# Tuning a minibinder against a locust methyltransferase-like protein

The target was a juvenile hormone acid O-methyltransferase-like protein from Schistocerca, possibly one domain of it.

Target sequence: MVFYTAFEEMAKDSRWARYMQDVEEFVSPYQHSEDQVSDFRQLLQSEGYQVLRCDVAPQVLFFPSEMQRRDFLKSVCPFLDRVPEDQKDNFLDDWLQRMEKLNGLSKDVGSSEEPKYYMHFNIMVAMARKL

Starting binder, 94 residues: EDVEEVLRELLGDNLSKIQRDDDGLRVFARFRSEEDLREFLEELRESLDVEVTRVRYRGRTIYLVFFPSEDDDDDERVFVIIVGIQLFLYIRLR

Predicted structure:
């Protein structure tokens, strides 16, 4: 997950580390799993479920403006309230820049008048039956 | 019942975004505390007849939420809710 990878990078940055010492509590427990599907299937089976499907699915969110995408990311960021007010924009800019370098953010300028803004991520999806 | 309408009502100010696609809902929220998350999950369980299972995995608490299928009572969808006051869900309705 790109936003979790970006947070893990920022947690090692001297500017941000003291606000992000617990970053491992805010990333997916599967972030560093060698086989996320197998691990999640196994968890479901151990809880008494028959697993019918378990996949990692790519997803895309659309935003009509860069500001709307930024505001969304601001609203889901768990560390921003810990950052001093005069550094919050710098923190958010760094997070967005790292996500962009990881190909989690994109912009489509195929139409010359109104660019479209996207966020790319993966989710784990399962279908299961209780036995 | 409309799952999106219920979620908007239960999440209130915690809701960041719901985006509907052809098959389901993408739901994004941030809770102020784990207590607020648990309260939401209890309300969700009661309002939508979902099953919520709390499990421990690698020192983390994970909530498994199962939505009943309209076509077959045996088929349910599972979503991982990450403890840490964030909710990223995809709810498949069809």
């Amino acid at each position: 997950m790109v936003f979790y990878t970006a947070f893990e990078e920022m947690a090692k940055d001297s500017r941000w580390a003291r606000y992000m010492q617990d970053v491992e509590e805010f990333v997916s427990p599967y972030q560093h799993s060698e086989d996320q599907v197998s691990d999640f299937r196994q968890l479901l089976q151990s809880e008494g479920y028959q697993v019918l499907r378990c996949d990692v699915a790519p997803q895309v969110l659309f935003f009509p403006s860069e500001m709307q995408r930024r505001d969304f990311l601001k609203s889901v960021c768990p560390f921003l309230d810990r950052v001093p007010e005069d550094q919050k924009d710098n923190f958010l800019d760094d997070w967005l820049q790292r996500m962009e370098k990881l190909n989690g953010l994109s912009k489509d300028v195929g139409s010359s008048e109104e660019p479209k803004y996207y966020m790319h991520f993966n989710i784990m999806v399962a279908m299961a039956r209780k036995l | 019942e409309d799952v999106e309408e219920v979620l908007r009502e239960l999440l209130g100010d915690n809701l960041s975004k719901i985006q509907r696609d052809d098959d389901g809902l993408r739901v994004f929220a941030r809770f102020r505390s784990e207590e607020d998350l648990r309260e939401f999950l209890e309300e969700l369980r009661e309002s939508l007849d979902v099953e919520v299972t709390r499990v421990r995995y690698r020192g983390r608490t994970i909530y498994l939420v199962f939505f009943p299928s309209e076509d077959d009572d045996d088929d349910e969808r599972v979503f991982v809710i990450i403890v840490g006051i964030q909710l990223f869900l995809y709810i498949r309705l069809r």

The target's site combined helices, loops and strands, with hydrophobic residues such as F40, L61 and F72 alongside charged ones such as D39 and R129. The binder faced it with six strands and their loops. All structures and outcomes here came from prediction, and no affinity was measured. Each design put substitutions into the running best, initially the starting binder.

## Strand 6 and the aromatic patches

The first design combined D74W and F88Y. Binder D74, in a loop, grazed target R129, while F88 on strand 6 packed against target F3, Y4 and V76. The pair's predicted effect was a probable wash. Neither new side chain kept a steady contact, but binder K17 and Q19 gained hydrogen bonds to the target's backbone, perhaps offsetting the lost packing. Neither substitution was kept.

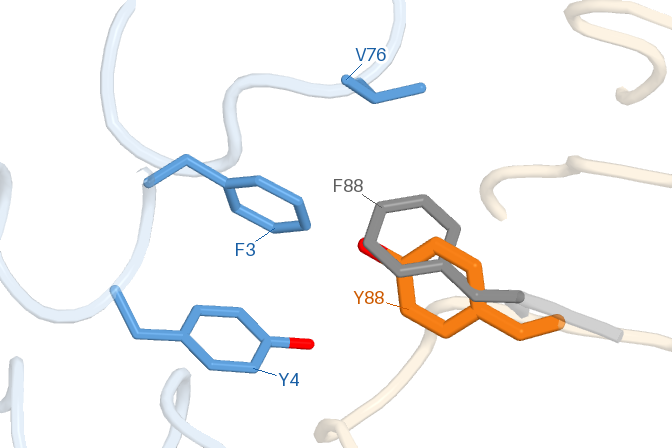
F88Y near target F3, Y4 and V76, with the old side chain gray, the new one orange and target residues blue. Throughout, dashed lines are the polar contacts of just the one model drawn; the text follows the consensus of the predictions, so the two can differ.

R92K changed a strand 6 arginine lying near the like-charged target R53. In this variant, predicted recognition of the target was intact. Lysine made no steady contact, so any repulsion it relieved was probably minor. R92 stayed.

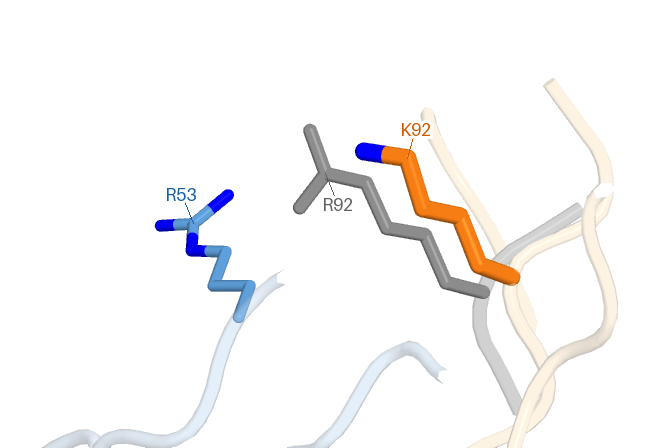
R92K beside target R53.

F28Y added a hydroxyl to a strand 2 ring that rested on target L61, F72 and F121. Against the running best, it was computed to be equivalent. Tyrosine kept the same partners, suggesting that the ring did the work and the hydroxyl added little. F28 remained.

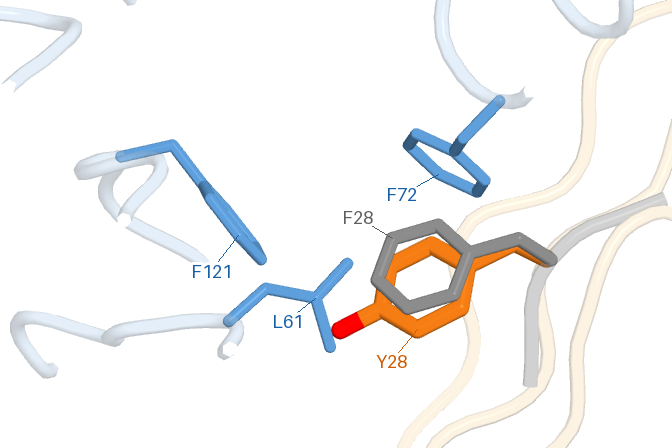
F28Y among target L61, F72 and F121.

## Around the target's E25 and F26

I82A shortened a strand 5 residue with no steady target contact. The prediction was a probable wash. Alanine made no steady contact either, and gains and losses elsewhere may have balanced. It was not adopted.

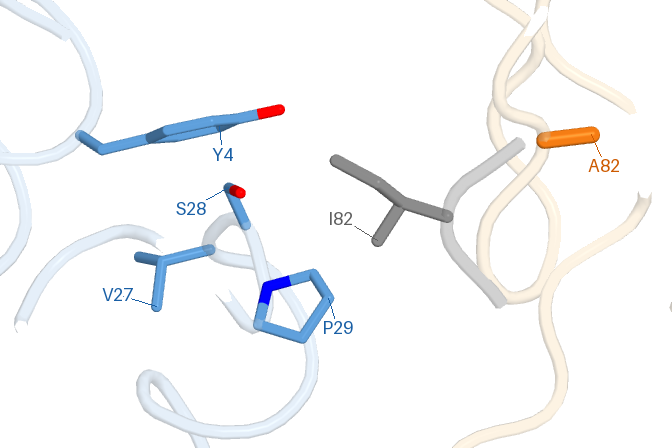
I82A near target Y4, V27, S28 and P29.

G84K put a side chain on a loop glycine that only brushed target E25 and F26. In the G84K variant, modelled recognition was better. Lysine formed a salt bridge with E25 and packed against F26. Its charged tip and hydrocarbon stem probably suited this pairing of an acid and a ring. This design became the running best.

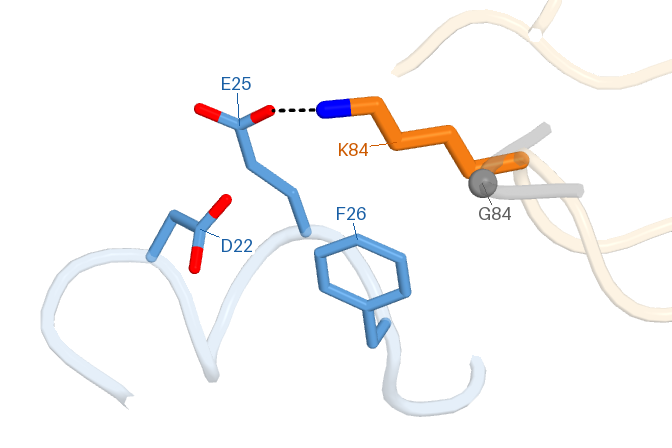
G84K beside target D22, E25 and F26.

R60N replaced a strand 4 arginine that hydrogen-bonded to the backbone of target E24, E25 and V27 and lay against E25 and P29. Compared with the running best, predicted binding was far weaker. The variant could not be placed on the target with confidence, so its contacts were unknown. Asparagine, short and neutral, presumably could not reproduce arginine's reach and its array of hydrogen-bond donors. R60 was retained.

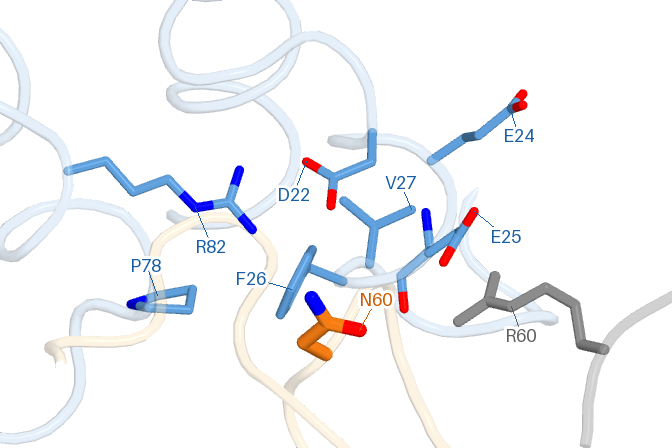
R60N laid onto the earlier design's pose, near target E24, E25, F26 and V27.

## Across the binder's sheet

G24E introduced an acid on strand 2, where glycine had no steady target contact. Its computed effect was a probable wash. Glutamate also found no partner, which likely explained the indifference, and it was set aside.

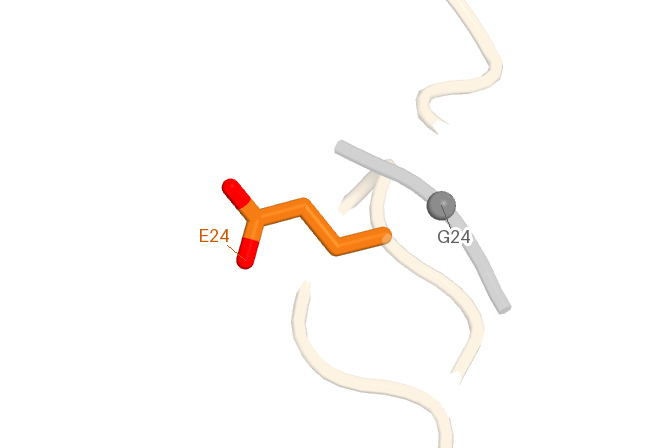
G24E, with no target residue close enough to draw.

D75E lengthened a strand 5 aspartate that packed against target R129 and formed a salt bridge with it. Predicted recognition in this variant was intact. Glutamate only skimmed target L52, A128, R129 and K130, while binder K84 gained a salt bridge to target D22. Either that compensated, or the original bridge was worth little. The running best stood.

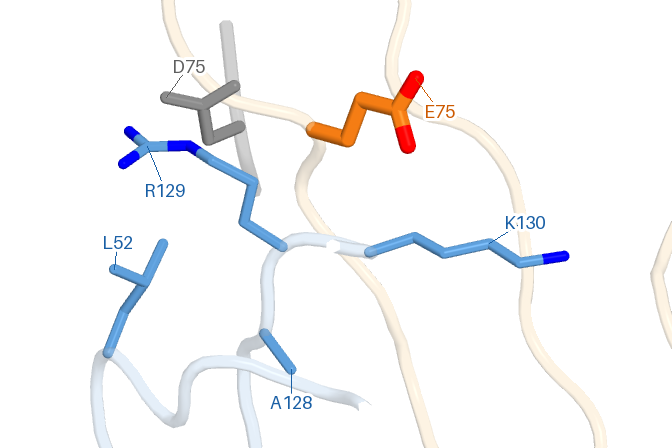
D75E near target L52, A128, R129 and K130.

Y57H changed a strand 3 tyrosine lying against target P29 and Y30. Beside the running best, it was modelled as equivalent. Histidine hydrogen-bonded to Y30 and packed against it and target L43, and neighboring binder R58 gained contacts. A smaller polar ring apparently served equally well, but Y57 stayed.

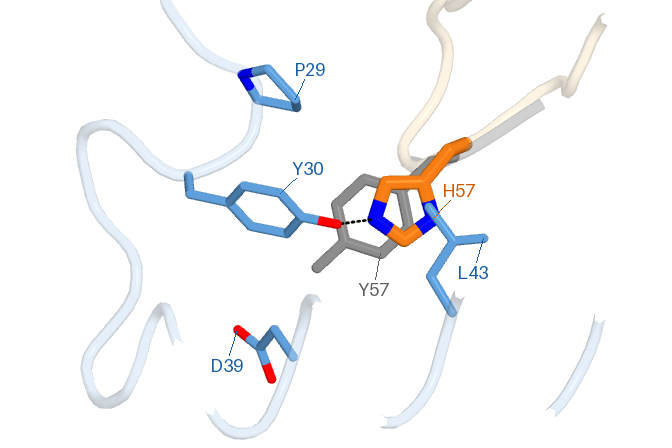
Y57H among target P29, Y30, D39 and L43.

Y90F removed the hydroxyl from a strand 6 ring touching target I123 and V125. The predicted result was a probable wash. Phenylalanine kept both partners, which as aliphatic side chains presumably had no use for a hydroxyl. The substitution was not carried forward.

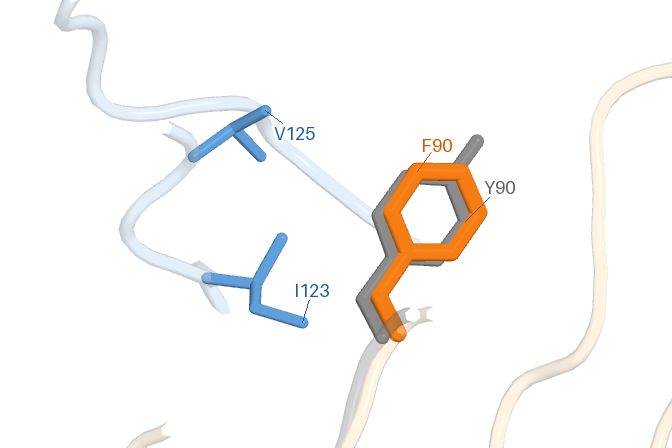
Y90F against target I123 and V125.

I81Y enlarged a strand 5 residue nestled among target P29, Y30, F40 and M124. In the I81Y variant, computed recognition was intact. Tyrosine lost F40, kept the others and hydrogen-bonded to target S28, plausibly an even trade of packing for a polar contact. I81 remained.

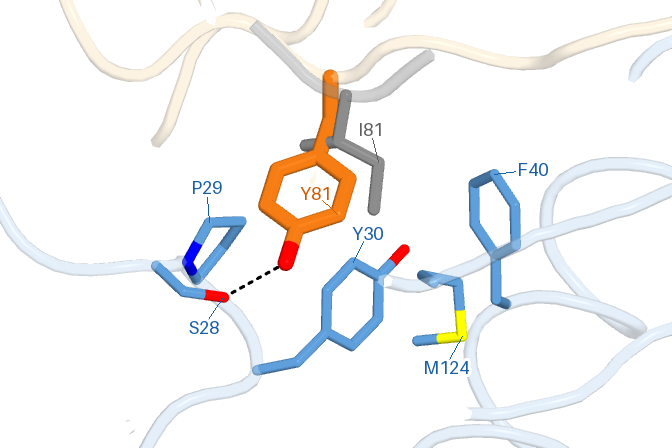
I81Y among target S28, P29, Y30, F40 and M124.

K17R exchanged bases on strand 1, where lysine lay along target L61, F63 and F72. Against the running best, the prediction was equivalent. Arginine gave up L61, kept both rings and hydrogen-bonded to the backbone of target F62. These changes may have cancelled out, and arginine was not kept.

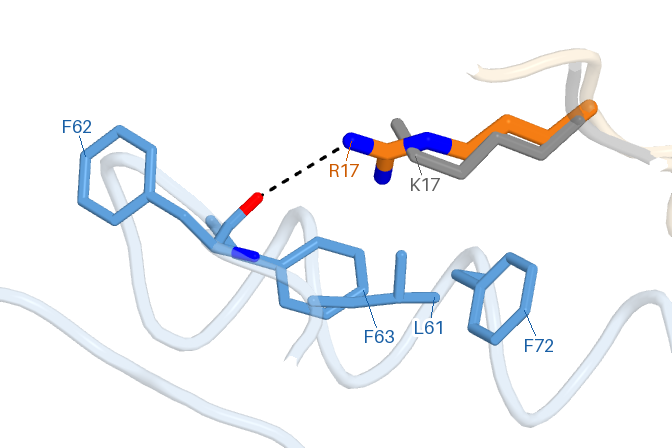
K17R near target L61, F62, F63 and F72.

## Strand 5 and the opening hairpin

D75V removed the strand 5 charge that paired with and lay against target R129. Its predicted effect was a probable improvement. Valine only lightly touched target M127 and A128, and binder F79 shifted from target L44, Y49 and A128 to M124. The contacts did not explain the gain. Valine's preference for strands might have steadied this segment, which would fit glutamate's lack of benefit here. This design became the running best.

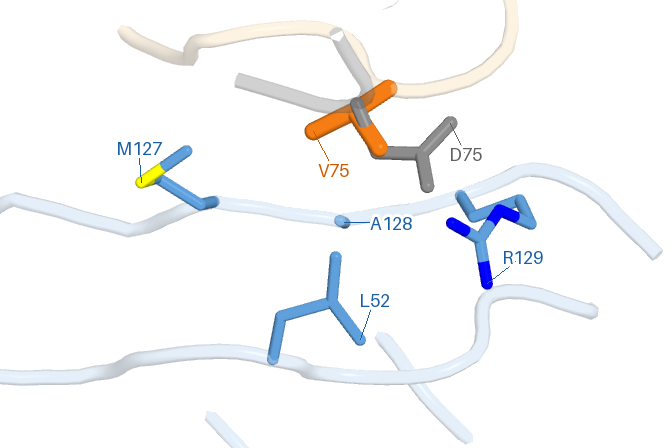
D75V near target L52, M127, A128 and R129.

G24E was then tried in this new background, again at a strand 2 glycine without a steady partner. Modelled recognition was intact. Glutamate still made no lasting contact, consistent with a position outside the interface, and G24 stayed.

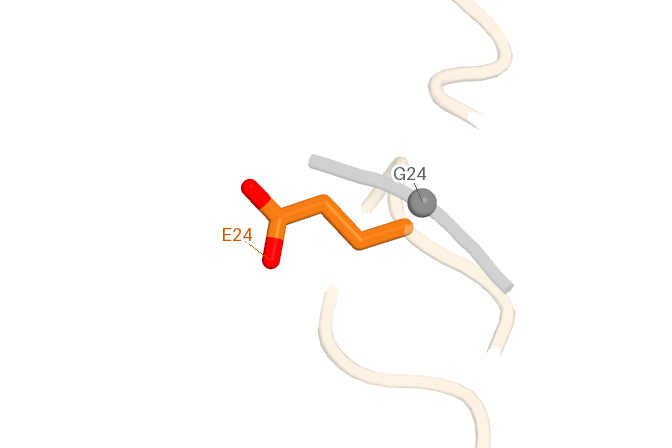
G24E in the later background, with no target residue within drawing range.

The next design combined K17E and E76Y. Binder K17 on strand 1 lay along target L61, F63 and F72, and E76 on strand 5 grazed target M127. Against the running best, predicted binding was stronger. E17 kept only F72, while Y76 made a backbone-to-backbone hydrogen bond with target A128, as E76 had in the starting design. Binder R26, F28 and D74 gained packing against target L61, M119 and R129, respectively, though some contacts elsewhere were lost. Tyrosine may have favored strand pairing, but neither substitution was tested alone, so neither could claim the credit. Both entered the running best.

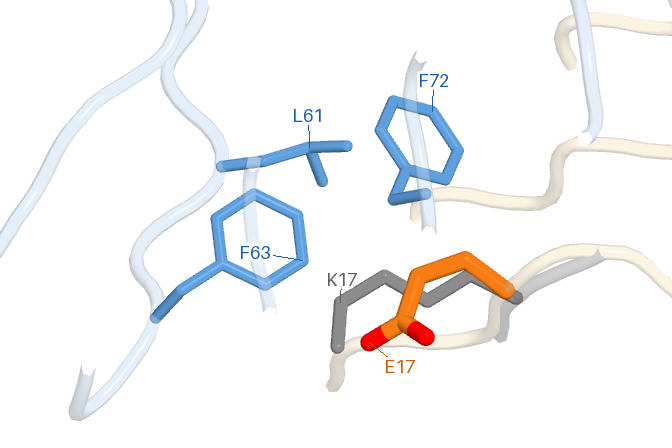
K17E near target L61, F63 and F72.

V80P placed proline in strand 5, where valine packed against target F40. The computed outcome was a probable wash. Proline kept F40 and added target M124. Proline often disrupts strands, but the preserved packing may have sufficed here. V80 was retained.

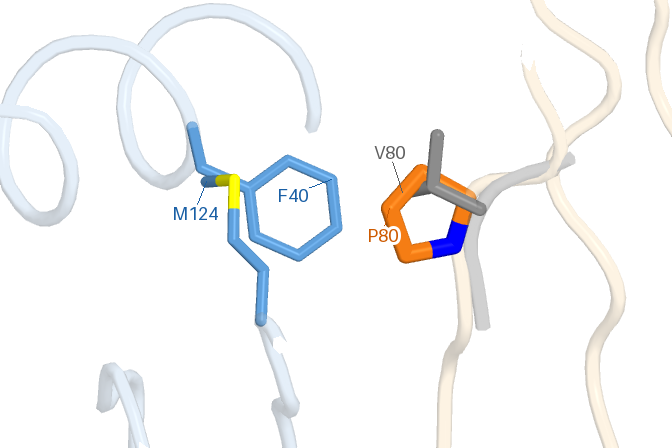
V80P against target F40 and M124.

## What the target wants

The overall best design carried K17E, D75V, E76Y and G84K. Its predicted binding was far better than the starting binder's, and its interface was modelled with confidence.

Final sequence: EDVEEVLRELLGDNLSEIQRDDDGLRVFARFRSEEDLREFLEELRESLDVEVTRVRYRGRTIYLVFFPSEDDDDVYRVFVIIVKIQLFLYIRLR

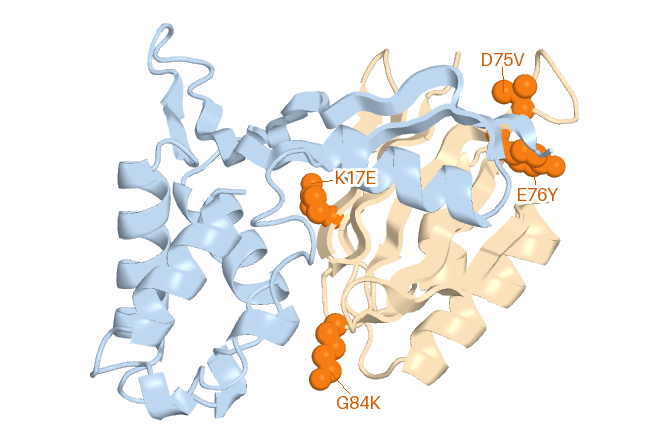
The final complex, with the target pale blue, the binder pale orange and the side chains that differ from the start as orange spheres.

The predictions favored long, basic side chains around target E25: arginine at binder position 60 to engage the backbone, and lysine at 84 to pair with the acid and rest on target F26.

They also favored a strand 5 running alongside the target's own strand. In the final model, binder D74, Y76 and V78 made backbone hydrogen bonds to target K130, A128 and A126, respectively. Valine at binder 75 was preferred to either acid, and Y76 was supported only together with E17.

Hydrophobic packing supplied much of the rest. Binder position 28 presented a ring to target L61, F72 and F121, position 57 a ring to target Y30, and position 90 a ring to target I123, while positions 80 and 81 offered nonpolar surface near target F40. Each accepted the alternative tried without predicted gain.

The models gave no reason to add an acid at binder 24 or swap bases at 92. Their clearest warning was against trading binder R60 for a short, neutral side chain such as asparagine.